# Shaping an antibody interface against an anti-sigma factor antagonist

Our target is an anti-sigma factor antagonist: MALTIASREVDGVTVLDLNGRITLGEGSVQLREAVRDLISKGSKNILLNMGDVNYIDSSGLGELVSAFTTAKNQGASVKLLGLTKKVKDVLQLTKLYTVFDIYDDEASAIASYK

Our starting antibody Fv, numbered sequentially along each chain, is: VH: EVQLVESGGGLVQPGGSLRLSCAASGFTFSVYNIHWVRQAPGKGLEWVGWILPFVGKTDYADSVKGRFTISADTSKNTAYLQMNSLRAEDTAVYYCARSLGYPDYWGQGTLVTVSS VL: DIQMTQSPSSLSASVGDRVTITCRASQDIDDILAWYQQKPGKAPKLLIYSADNLQSGVPSRFSGSGSGTDFTLTISSLQPEDFATYYCQQNYGDSLTFGQGTKVEIK

In silico complex, binder last:
Amino acid sequence: MALTIASREVDGVTVLDLNGRITLGEGSVQLREAVRDLISKGSKNILLNMGDVNYIDSSGLGELVSAFTTAKNQGASVKLLGLTKKVKDVLQLTKLYTVFDIYDDEASAIASYK
Amino acid sequence: EVQLVESGGGLVQPGGSLRLSCAASGFTFSVYNIHWVRQAPGKGLEWVGWILPFVGKTDYADSVKGRFTISADTSKNTAYLQMNSLRAEDTAVYYCARSLGYPDYWGQGTLVTVSS
Amino acid sequence: DIQMTQSPSSLSASVGDRVTITCRASQDIDDILAWYQQKPGKAPKLLIYSADNLQSGVPSRFSGSGSGTDFTLTISSLQPEDFATYYCQQNYGDSLTFGQGTKVEIK
């Protein structure tokens, strides 16, 4: 099952709408390339909408960590929106839940970059 | 192949210091918690602390808080346990283990003996 | 901290026996519990995670059950290689705690 990624701009924030699975292979590669491209083009405020992400494995977690780290090193911010139950549980068990800035509501997430 | 190898154990006097290393390979080091767990001779397992290497976030058991510090070098895939103000009750085999929720792969341990 | 209490602390059994070990948490930990096997001189080995999920490579004679505060590890037909010490472990909070261990010995 593949990951699909759609990009949109909202008040200076680049929102990536993720749908599907962030797993070893295609899903993890797509996420990495999308975030790397945005940062290389100077995007500073990146929001990952994960409301339709139903599964993530260790490779996908590695890409989230890499996205967060790369953004921070470039003066950008990566935040998460709308975790599904399965993904939230994985982030809690791995102690990553408290590391990311996570929002339940898009308007609140967008406002946080101000 | 997932591997974790502890090193740096030895004999130290009470009040002394020792630094243990946990060299990891075969997995994405930065995304896994690295736990330190110890086992006194003839006793059960005791969690010491964990680190999340990519940001350096840590937590510790109350028994070691303020005396022990966990760190990591992601460029070397290595976690460290700095032990200060050592006491006789810190005598144990020290294991490191990776965790993506639960400690699933463990090293073989390194012995620390605190004795005057 | 969440305290984990195992019962019994030791037991004697024969090859082929059904063995049951219990673990009780001092508070509700949902299903966030693991079971480990440890043989003398060796590191612990993960058997069961999330209360009832068998770790890859672990024989199907091992099973786990429970949620909330009461958990059980079962070995349906004890084999010679199963004589070891078993530990439960919770990861519900930021800290981890282990039970005190259950030694399974040959009768």

All the structures and binding effects here come from computation rather than measurement.

## Around the target's Leu93 to Val99

We begin with heavy p.Leu52Gln/light p.Ile32Trp, a pair predicted to enhance affinity. Heavy Gln52 keeps the leucine's contact with target Leu96 and adds Lys95, while light Trp32 reaches beyond target Leu93 to Asp89. Heavy Asn33 also settles against target Thr94, although heavy Val55 leaves target Val99 and heavy Lys57 loses its hydrogen bond to target Thr98. Broader coverage may explain the gain, but we cannot divide the credit. Both substitutions enter our best design so far, the incumbent.

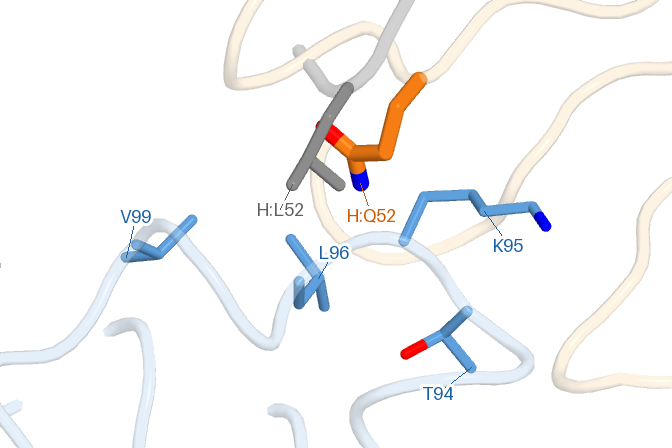
Heavy p.Leu52Gln, with the old side chain gray, the new one orange, and target Thr94, Lys95, Leu96 and Val99 blue. Each close-up shows one of several predicted models, with close polar atoms joined by dashes; some don't hold up in repeat predictions, and the text doesn't count them.

Following heavy p.Trp50Val/light p.Trp32Arg, the antibody is predicted to bind far more weakly. In the incumbent, heavy Trp50 lies against target Lys95, and light Trp32 against target Asp89 and Leu93. The variant cannot be placed reliably, so we can only suspect that removing these broad rings takes away needed surface. We keep both tryptophans.

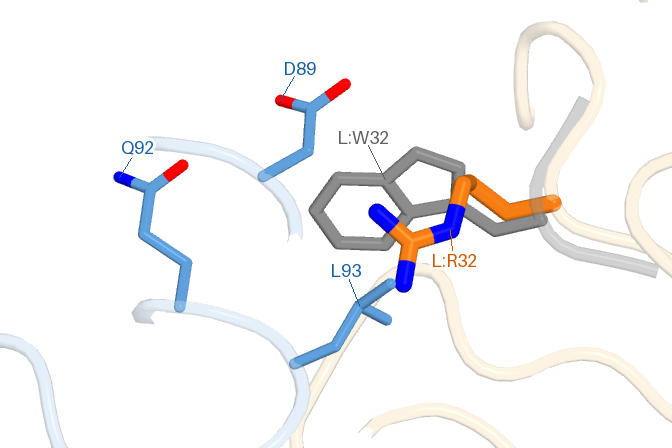
Light p.Trp32Arg, overlaid on the incumbent's pose, beside target Asp89, Gln92 and Leu93.

Now take heavy p.Asn33His. Its expected effect on affinity is strongly detrimental. The asparagine rests against target Thr94, and with histidine there is no dependable structure to inspect. Perhaps a rigid ring fits poorly so close to that part of the target. The incumbent stands.

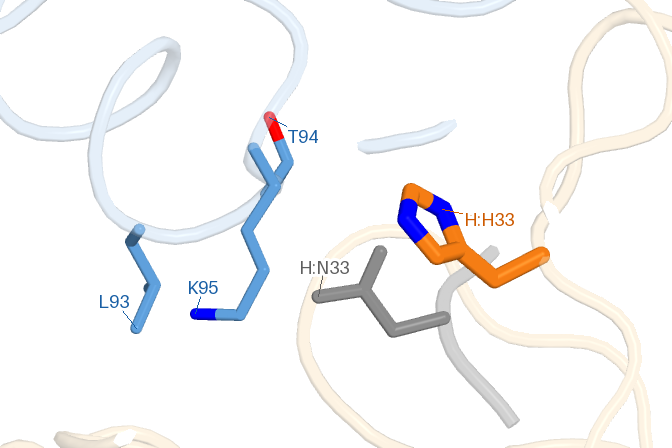
Heavy p.Asn33His near target Leu93, Thr94 and Lys95.

As a variant of the incumbent, heavy p.Phe54Trp is modelled as a much weaker binder. Phenylalanine meets target Val65 and Val99, a natural hydrophobic match. Tryptophan is aromatic too, but may be too bulky for that spot; the variant's placement is too uncertain to tell us. Phenylalanine stays.

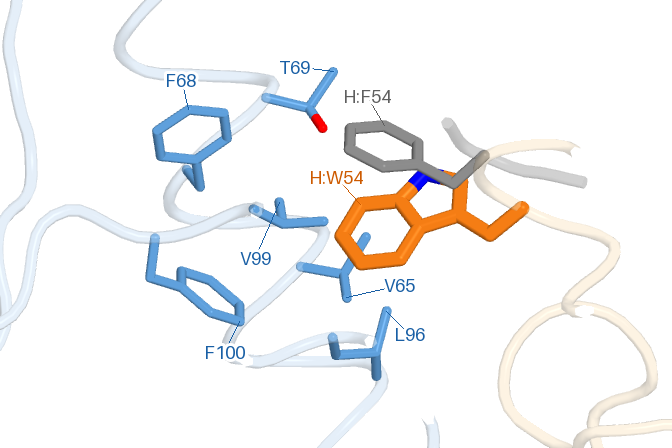
Heavy p.Phe54Trp among target Val65, Phe68, Leu96 and Val99.

## The base of CDR-H3 and the charged edge

The next step is heavy p.Ser99Gly, which the prediction classes as affinity-enhancing. Notice that neither serine nor glycine holds a lasting contact with the target. What changes is on the other chain, where light Asp31 gains a salt bridge to target Lys85. Glycine may let the heavy loop adjust and the Fv settle differently, though the contacts do not establish that. We carry it forward.

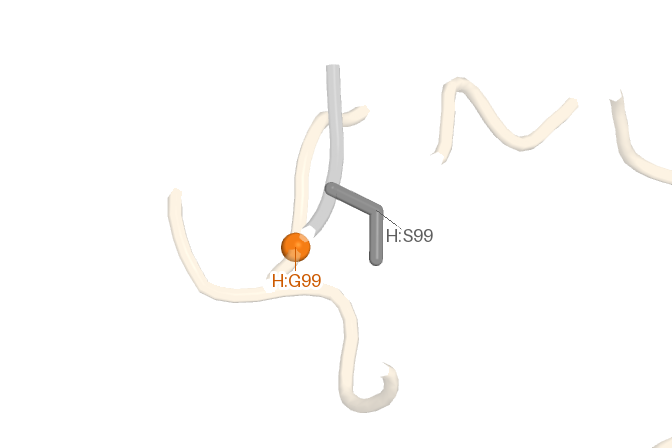
Heavy p.Ser99Gly, with no target residue near enough to be drawn.

After light p.Asp31Arg, predicted binding is far weaker. The aspartate pairs with target Lys85 but also sits near the like charge of target Asp89, so a positive residue could plausibly find a partner. Arginine, however, makes no stable contact, and light Trp32 loses target Gln92. A new salt bridge from light Asp94 to target Lys95 apparently cannot compensate, and we leave the substitution behind.

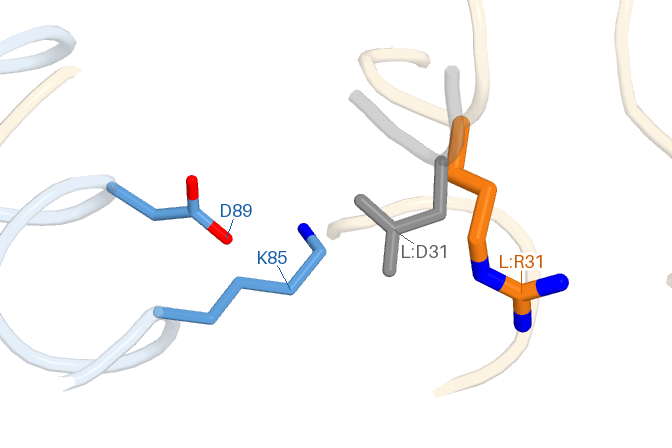
Light p.Asp31Arg beside target Lys85 and Asp89.

## Across the helical face

For heavy p.Val31Asp/light p.Asn91Phe, the computed effect on affinity is severely detrimental. Heavy Val31 normally touches target Leu61 and Leu96, and light Asn91 touches target Leu93. A charge among leucines could be costly, as could a large ring in place of a small amide. Without a trustworthy complex we cannot separate them, and neither is kept.

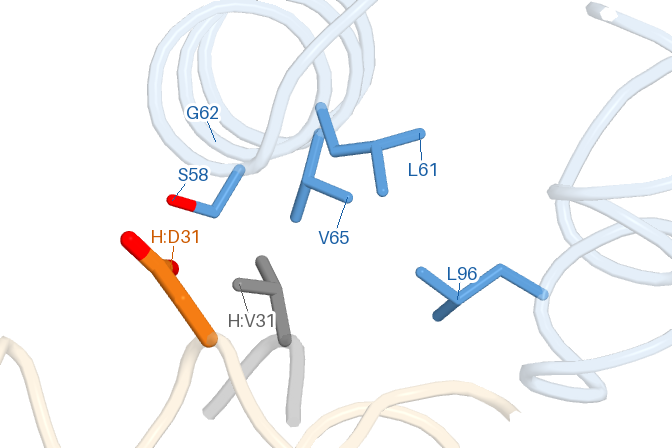
Heavy p.Val31Asp, overlaid on the incumbent's pose, near target Ser58, Leu61, Val65 and Leu96.

Compared with the incumbent, light p.Asp31Lys is predicted to be a much weaker binder. The charge relationships swap: lysine bridges to target Asp89 and faces a like charge in Lys85. Meanwhile, heavy Asn33 moves its hydrogen bond from the backbone of target Thr94 to that of Leu93, and heavy Leu100 loses target Ser58 and Leu61. The new pairing seems to come at the expense of packing elsewhere, so aspartate stays.

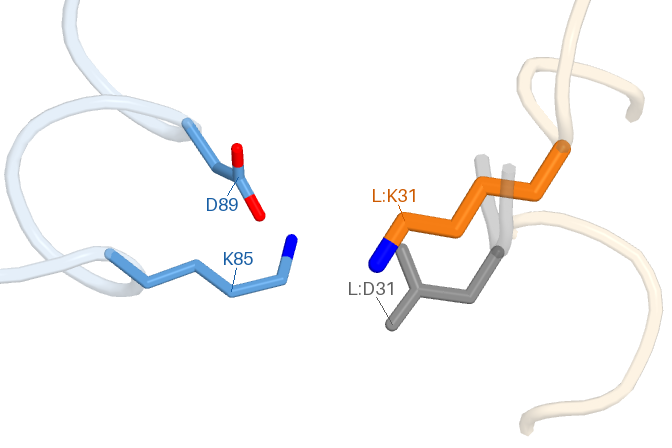
Light p.Asp31Lys with target Lys85 and Asp89.

Next comes heavy p.Gln52Phe, predicted to be sharply affinity-reducing. Glutamine touches target Lys95 and Leu96, whereas phenylalanine keeps only Leu96, and the antibody shifts on the target. The backbone of light Gly93 gains a hydrogen bond to target Lys95, but heavy Phe54 loses target Leu96 and Val99, and heavy Leu100 loses target Leu61. Adding a hydrophobic ring can thus cost hydrophobic contacts. We retain glutamine.

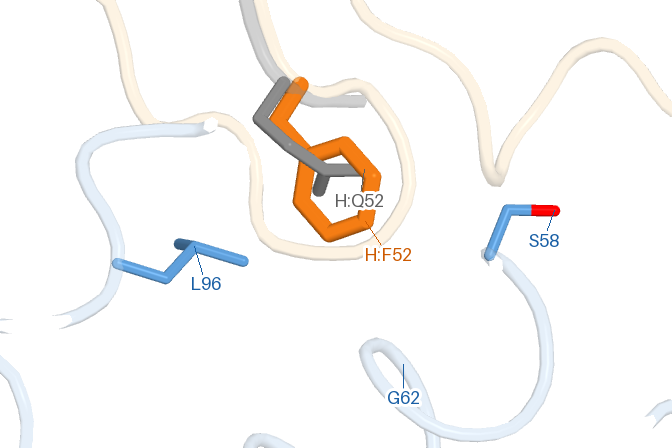
Heavy p.Gln52Phe near target Ser58, Gly62 and Leu96, with the old binder overlaid on the new pose.

Following heavy p.Gln52Arg/light p.Trp32Met, the Fv is expected to bind much more weakly. No reliable arrangement emerges, so we reason from the old contacts. Arginine would bring positive charge to where glutamine meets target Lys95, and methionine would replace the flat ring spanning target Asp89, Gln92 and Leu93. Either could hurt, and we take neither.

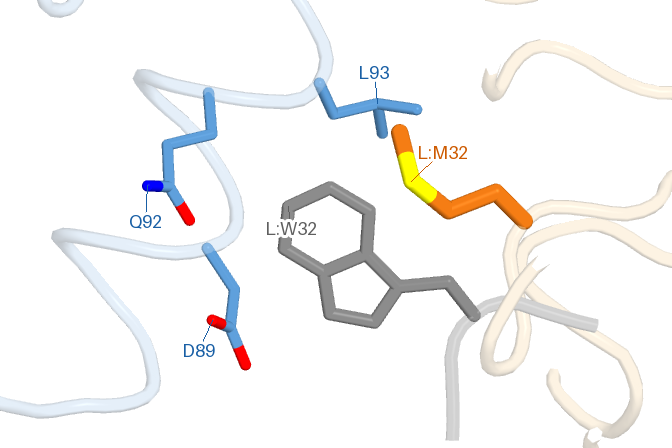
Light p.Trp32Met beside target Asp89, Gln92 and Leu93.

What about heavy p.Leu100Tyr/light p.Asn91Lys? The predicted effect is strongly detrimental. Heavy Leu100 nestles among target Ser58, Leu61 and Thr94, where tyrosine may be too large. Lysine would put a charge where light Asn91 meets target Leu93. Both explanations are tentative, since the variant's position is unresolved. The incumbent is unchanged.

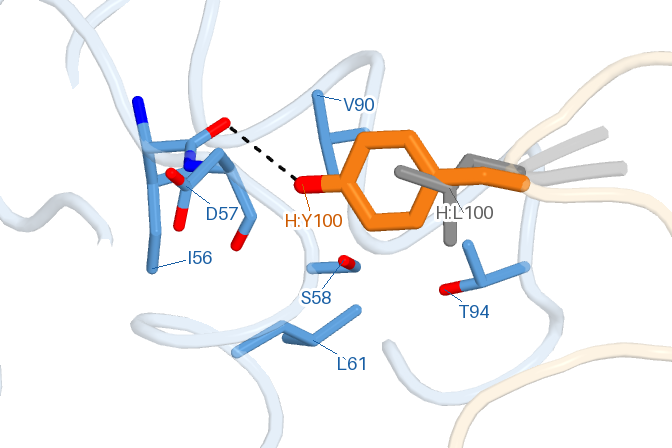
Heavy p.Leu100Tyr among target Ser58, Leu61, Val90 and Thr94.

The heavy p.Phe54Lys variant is modelled as a far weaker binder than the incumbent. The ring covers target Val65, Leu96 and Val99, while lysine holds only Val65. Neighbouring heavy Val55 picks up target Val99, but a slender, charged side chain seems a poor match for this nonpolar patch. We keep phenylalanine.

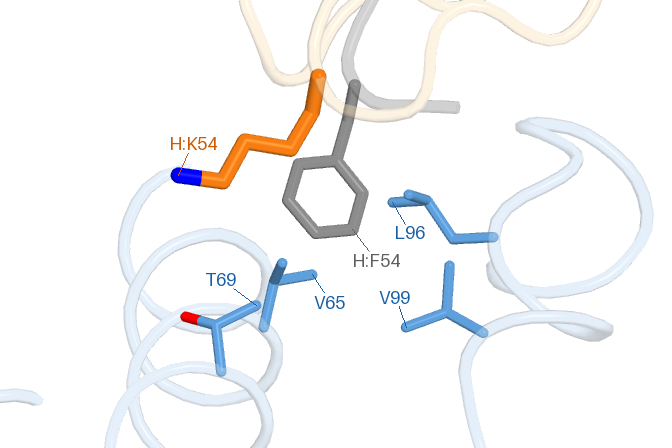
Heavy p.Phe54Lys near target Val65, Thr69, Leu96 and Val99.

Our next step, heavy p.Trp50Asp/heavy p.Leu100Ala, is computed to reduce affinity greatly. Heavy Asp50 replaces ring packing against target Lys95 with a salt bridge, and heavy Asp59 pairs with that lysine too, although heavy Lys57 brings a like charge close. Heavy Ala100 gives up target Ser58 and Leu61 and only grazes Thr94, whose backbone loses its hydrogen bond from heavy Asn33. The salt bridges apparently cannot repay these losses, and the pair is dropped.

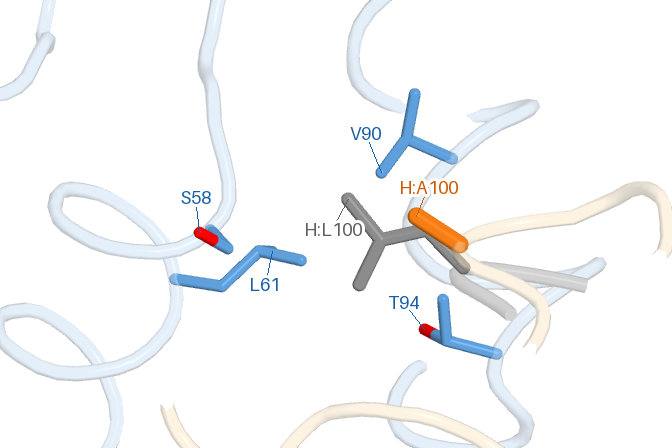
Heavy p.Leu100Ala among target Ser58, Leu61, Val90 and Thr94.

## CDR-L1 and the helix from Lys85 to Leu93

With light p.Trp32Ala, the antibody is predicted to bind more weakly. Alanine keeps none of the ring's contacts with target Asp89, Gln92 and Leu93. Light Asp31 also loses its bridge to target Lys85 and its proximity to Asp89, while light Asp94 gains a bridge to target Lys95. This single substitution suggests that the ring's surface matters in its own right, and tryptophan stays.

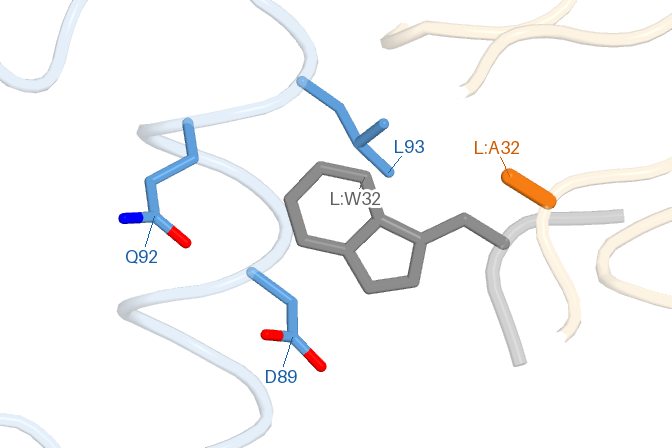
Light p.Trp32Ala beside target Asp89, Gln92 and Leu93.

For light p.Asp31Glu, the expected effect on affinity is strongly detrimental. Glutamate keeps both the salt bridge to target Lys85 and the nearness to target Asp89, so the contacts do not explain the result. Charge alone cannot account for the preference at this position. We stay with aspartate.

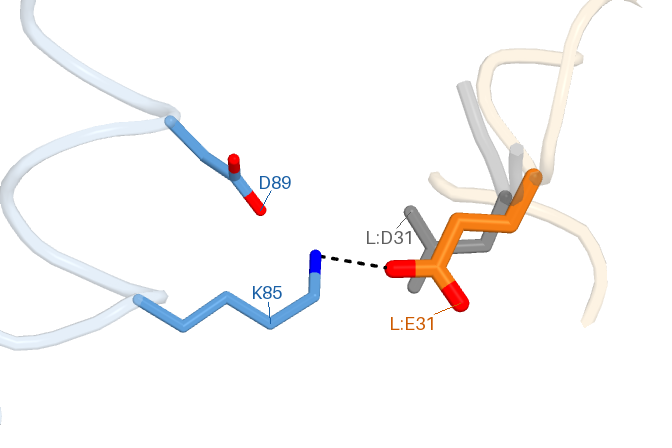
Light p.Asp31Glu with target Lys85 and Asp89.

As a variant of the incumbent, light p.Trp32Ile, a return to the starting residue, is a weaker predicted binder. Isoleucine merely brushes target Leu93 and misses Asp89 and Gln92. Light Asp94 gains a salt bridge to target Lys95, but heavy Tyr32 loses its hydrogen bond to target Ser58, and heavy Leu100 loses target Leu61. Being hydrophobic seems insufficient without the reach of tryptophan, which we keep.

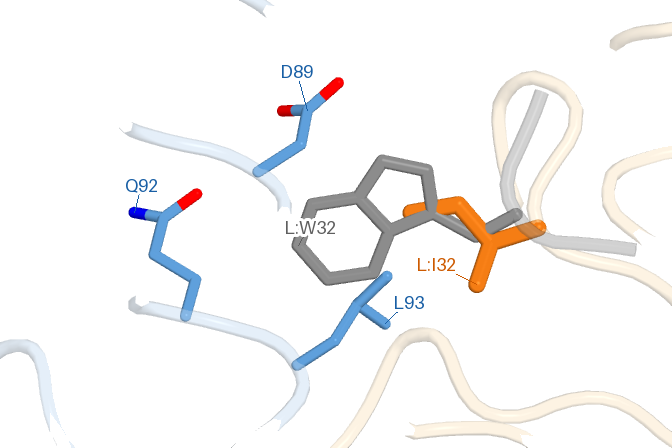
Light p.Trp32Ile near target Asp89, Gln92 and Leu93.

## Either side of the target's Thr94

Now consider heavy p.Asn33Leu/light p.Asn91Ser, which is predicted to enhance affinity. Heavy Leu33 gives up the hydrogen bond to the backbone of target Thr94, but lies against both Thr94 and Lys95. Light Ser91 only skims target Leu93, where asparagine sat more closely, and light Asp31 loses its bridge to target Lys85. Leucine's nonpolar surface may outweigh the lost bonds, or serine may relieve crowding. We cannot tell which, and both join the incumbent.

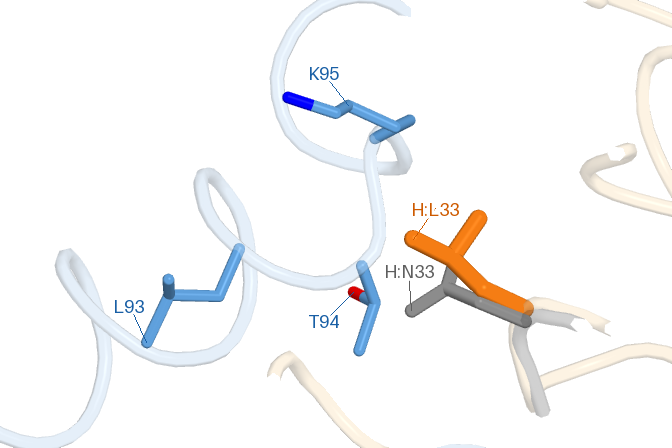
Heavy p.Asn33Leu beside target Leu93, Thr94 and Lys95.

## The whole interface

That incumbent is our best design overall, and it is predicted to bind far better than the start. It carries heavy p.Asn33Leu/p.Leu52Gln/p.Ser99Gly and light p.Ile32Trp/p.Asn91Ser.

Here is its sequence: VH: EVQLVESGGGLVQPGGSLRLSCAASGFTFSVYLIHWVRQAPGKGLEWVGWIQPFVGKTDYADSVKGRFTISADTSKNTAYLQMNSLRAEDTAVYYCARGLGYPDYWGQGTLVTVSS VL: DIQMTQSPSSLSASVGDRVTITCRASQDIDDWLAWYQQKPGKAPKLLIYSADNLQSGVPSRFSGSGSGTDFTLTISSLQPEDFATYYCQQSYGDSLTFGQGTKVEIK

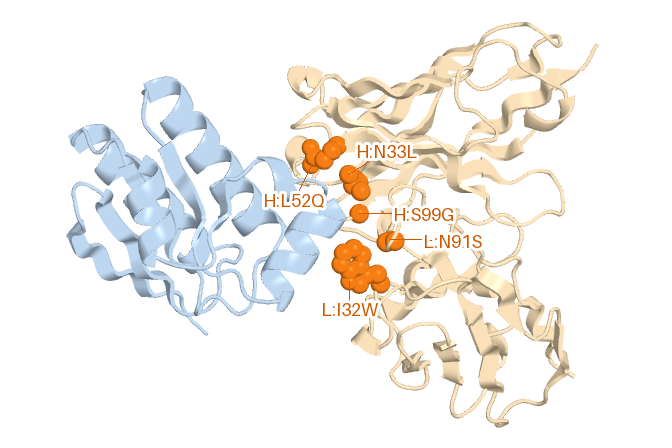
The final complex, with the target pale blue, the binder pale orange, and side chains that differ from the start as orange spheres.

So what does this target want from a binder? In this confidently modelled interface, the predictions favor closely fitted, largely nonpolar side chains. Heavy Phe54 covers target Val65, Leu96 and Val99. Heavy Val31 and Leu100 share target Ser58 and Leu61, with heavy Tyr32 hydrogen-bonding to that serine. Around target Lys95 sit heavy Leu33, Trp50 and the neutral, polar Gln52, while glycine is preferred to serine at heavy position 99, presumably indirectly.

On the light chain, the predictions favor the broad ring of Trp32 across target Asp89, Gln92 and Leu93, with heavy Tyr102 also meeting that leucine. A small serine suits light position 91, at least alongside heavy Leu33. Acidic side chains answer the target's lysines: light Asp30 pairs with target Lys85, and light Asp94 with target Lys95. At light position 31, aspartate fares better than glutamate, lysine or arginine, although its own salt bridge is absent from the final design.

The predictions argue against tryptophan or lysine at heavy position 54, histidine at heavy 33, phenylalanine at heavy 52, and smaller side chains at light 32. They also discourage giving up established packing for an extra salt bridge.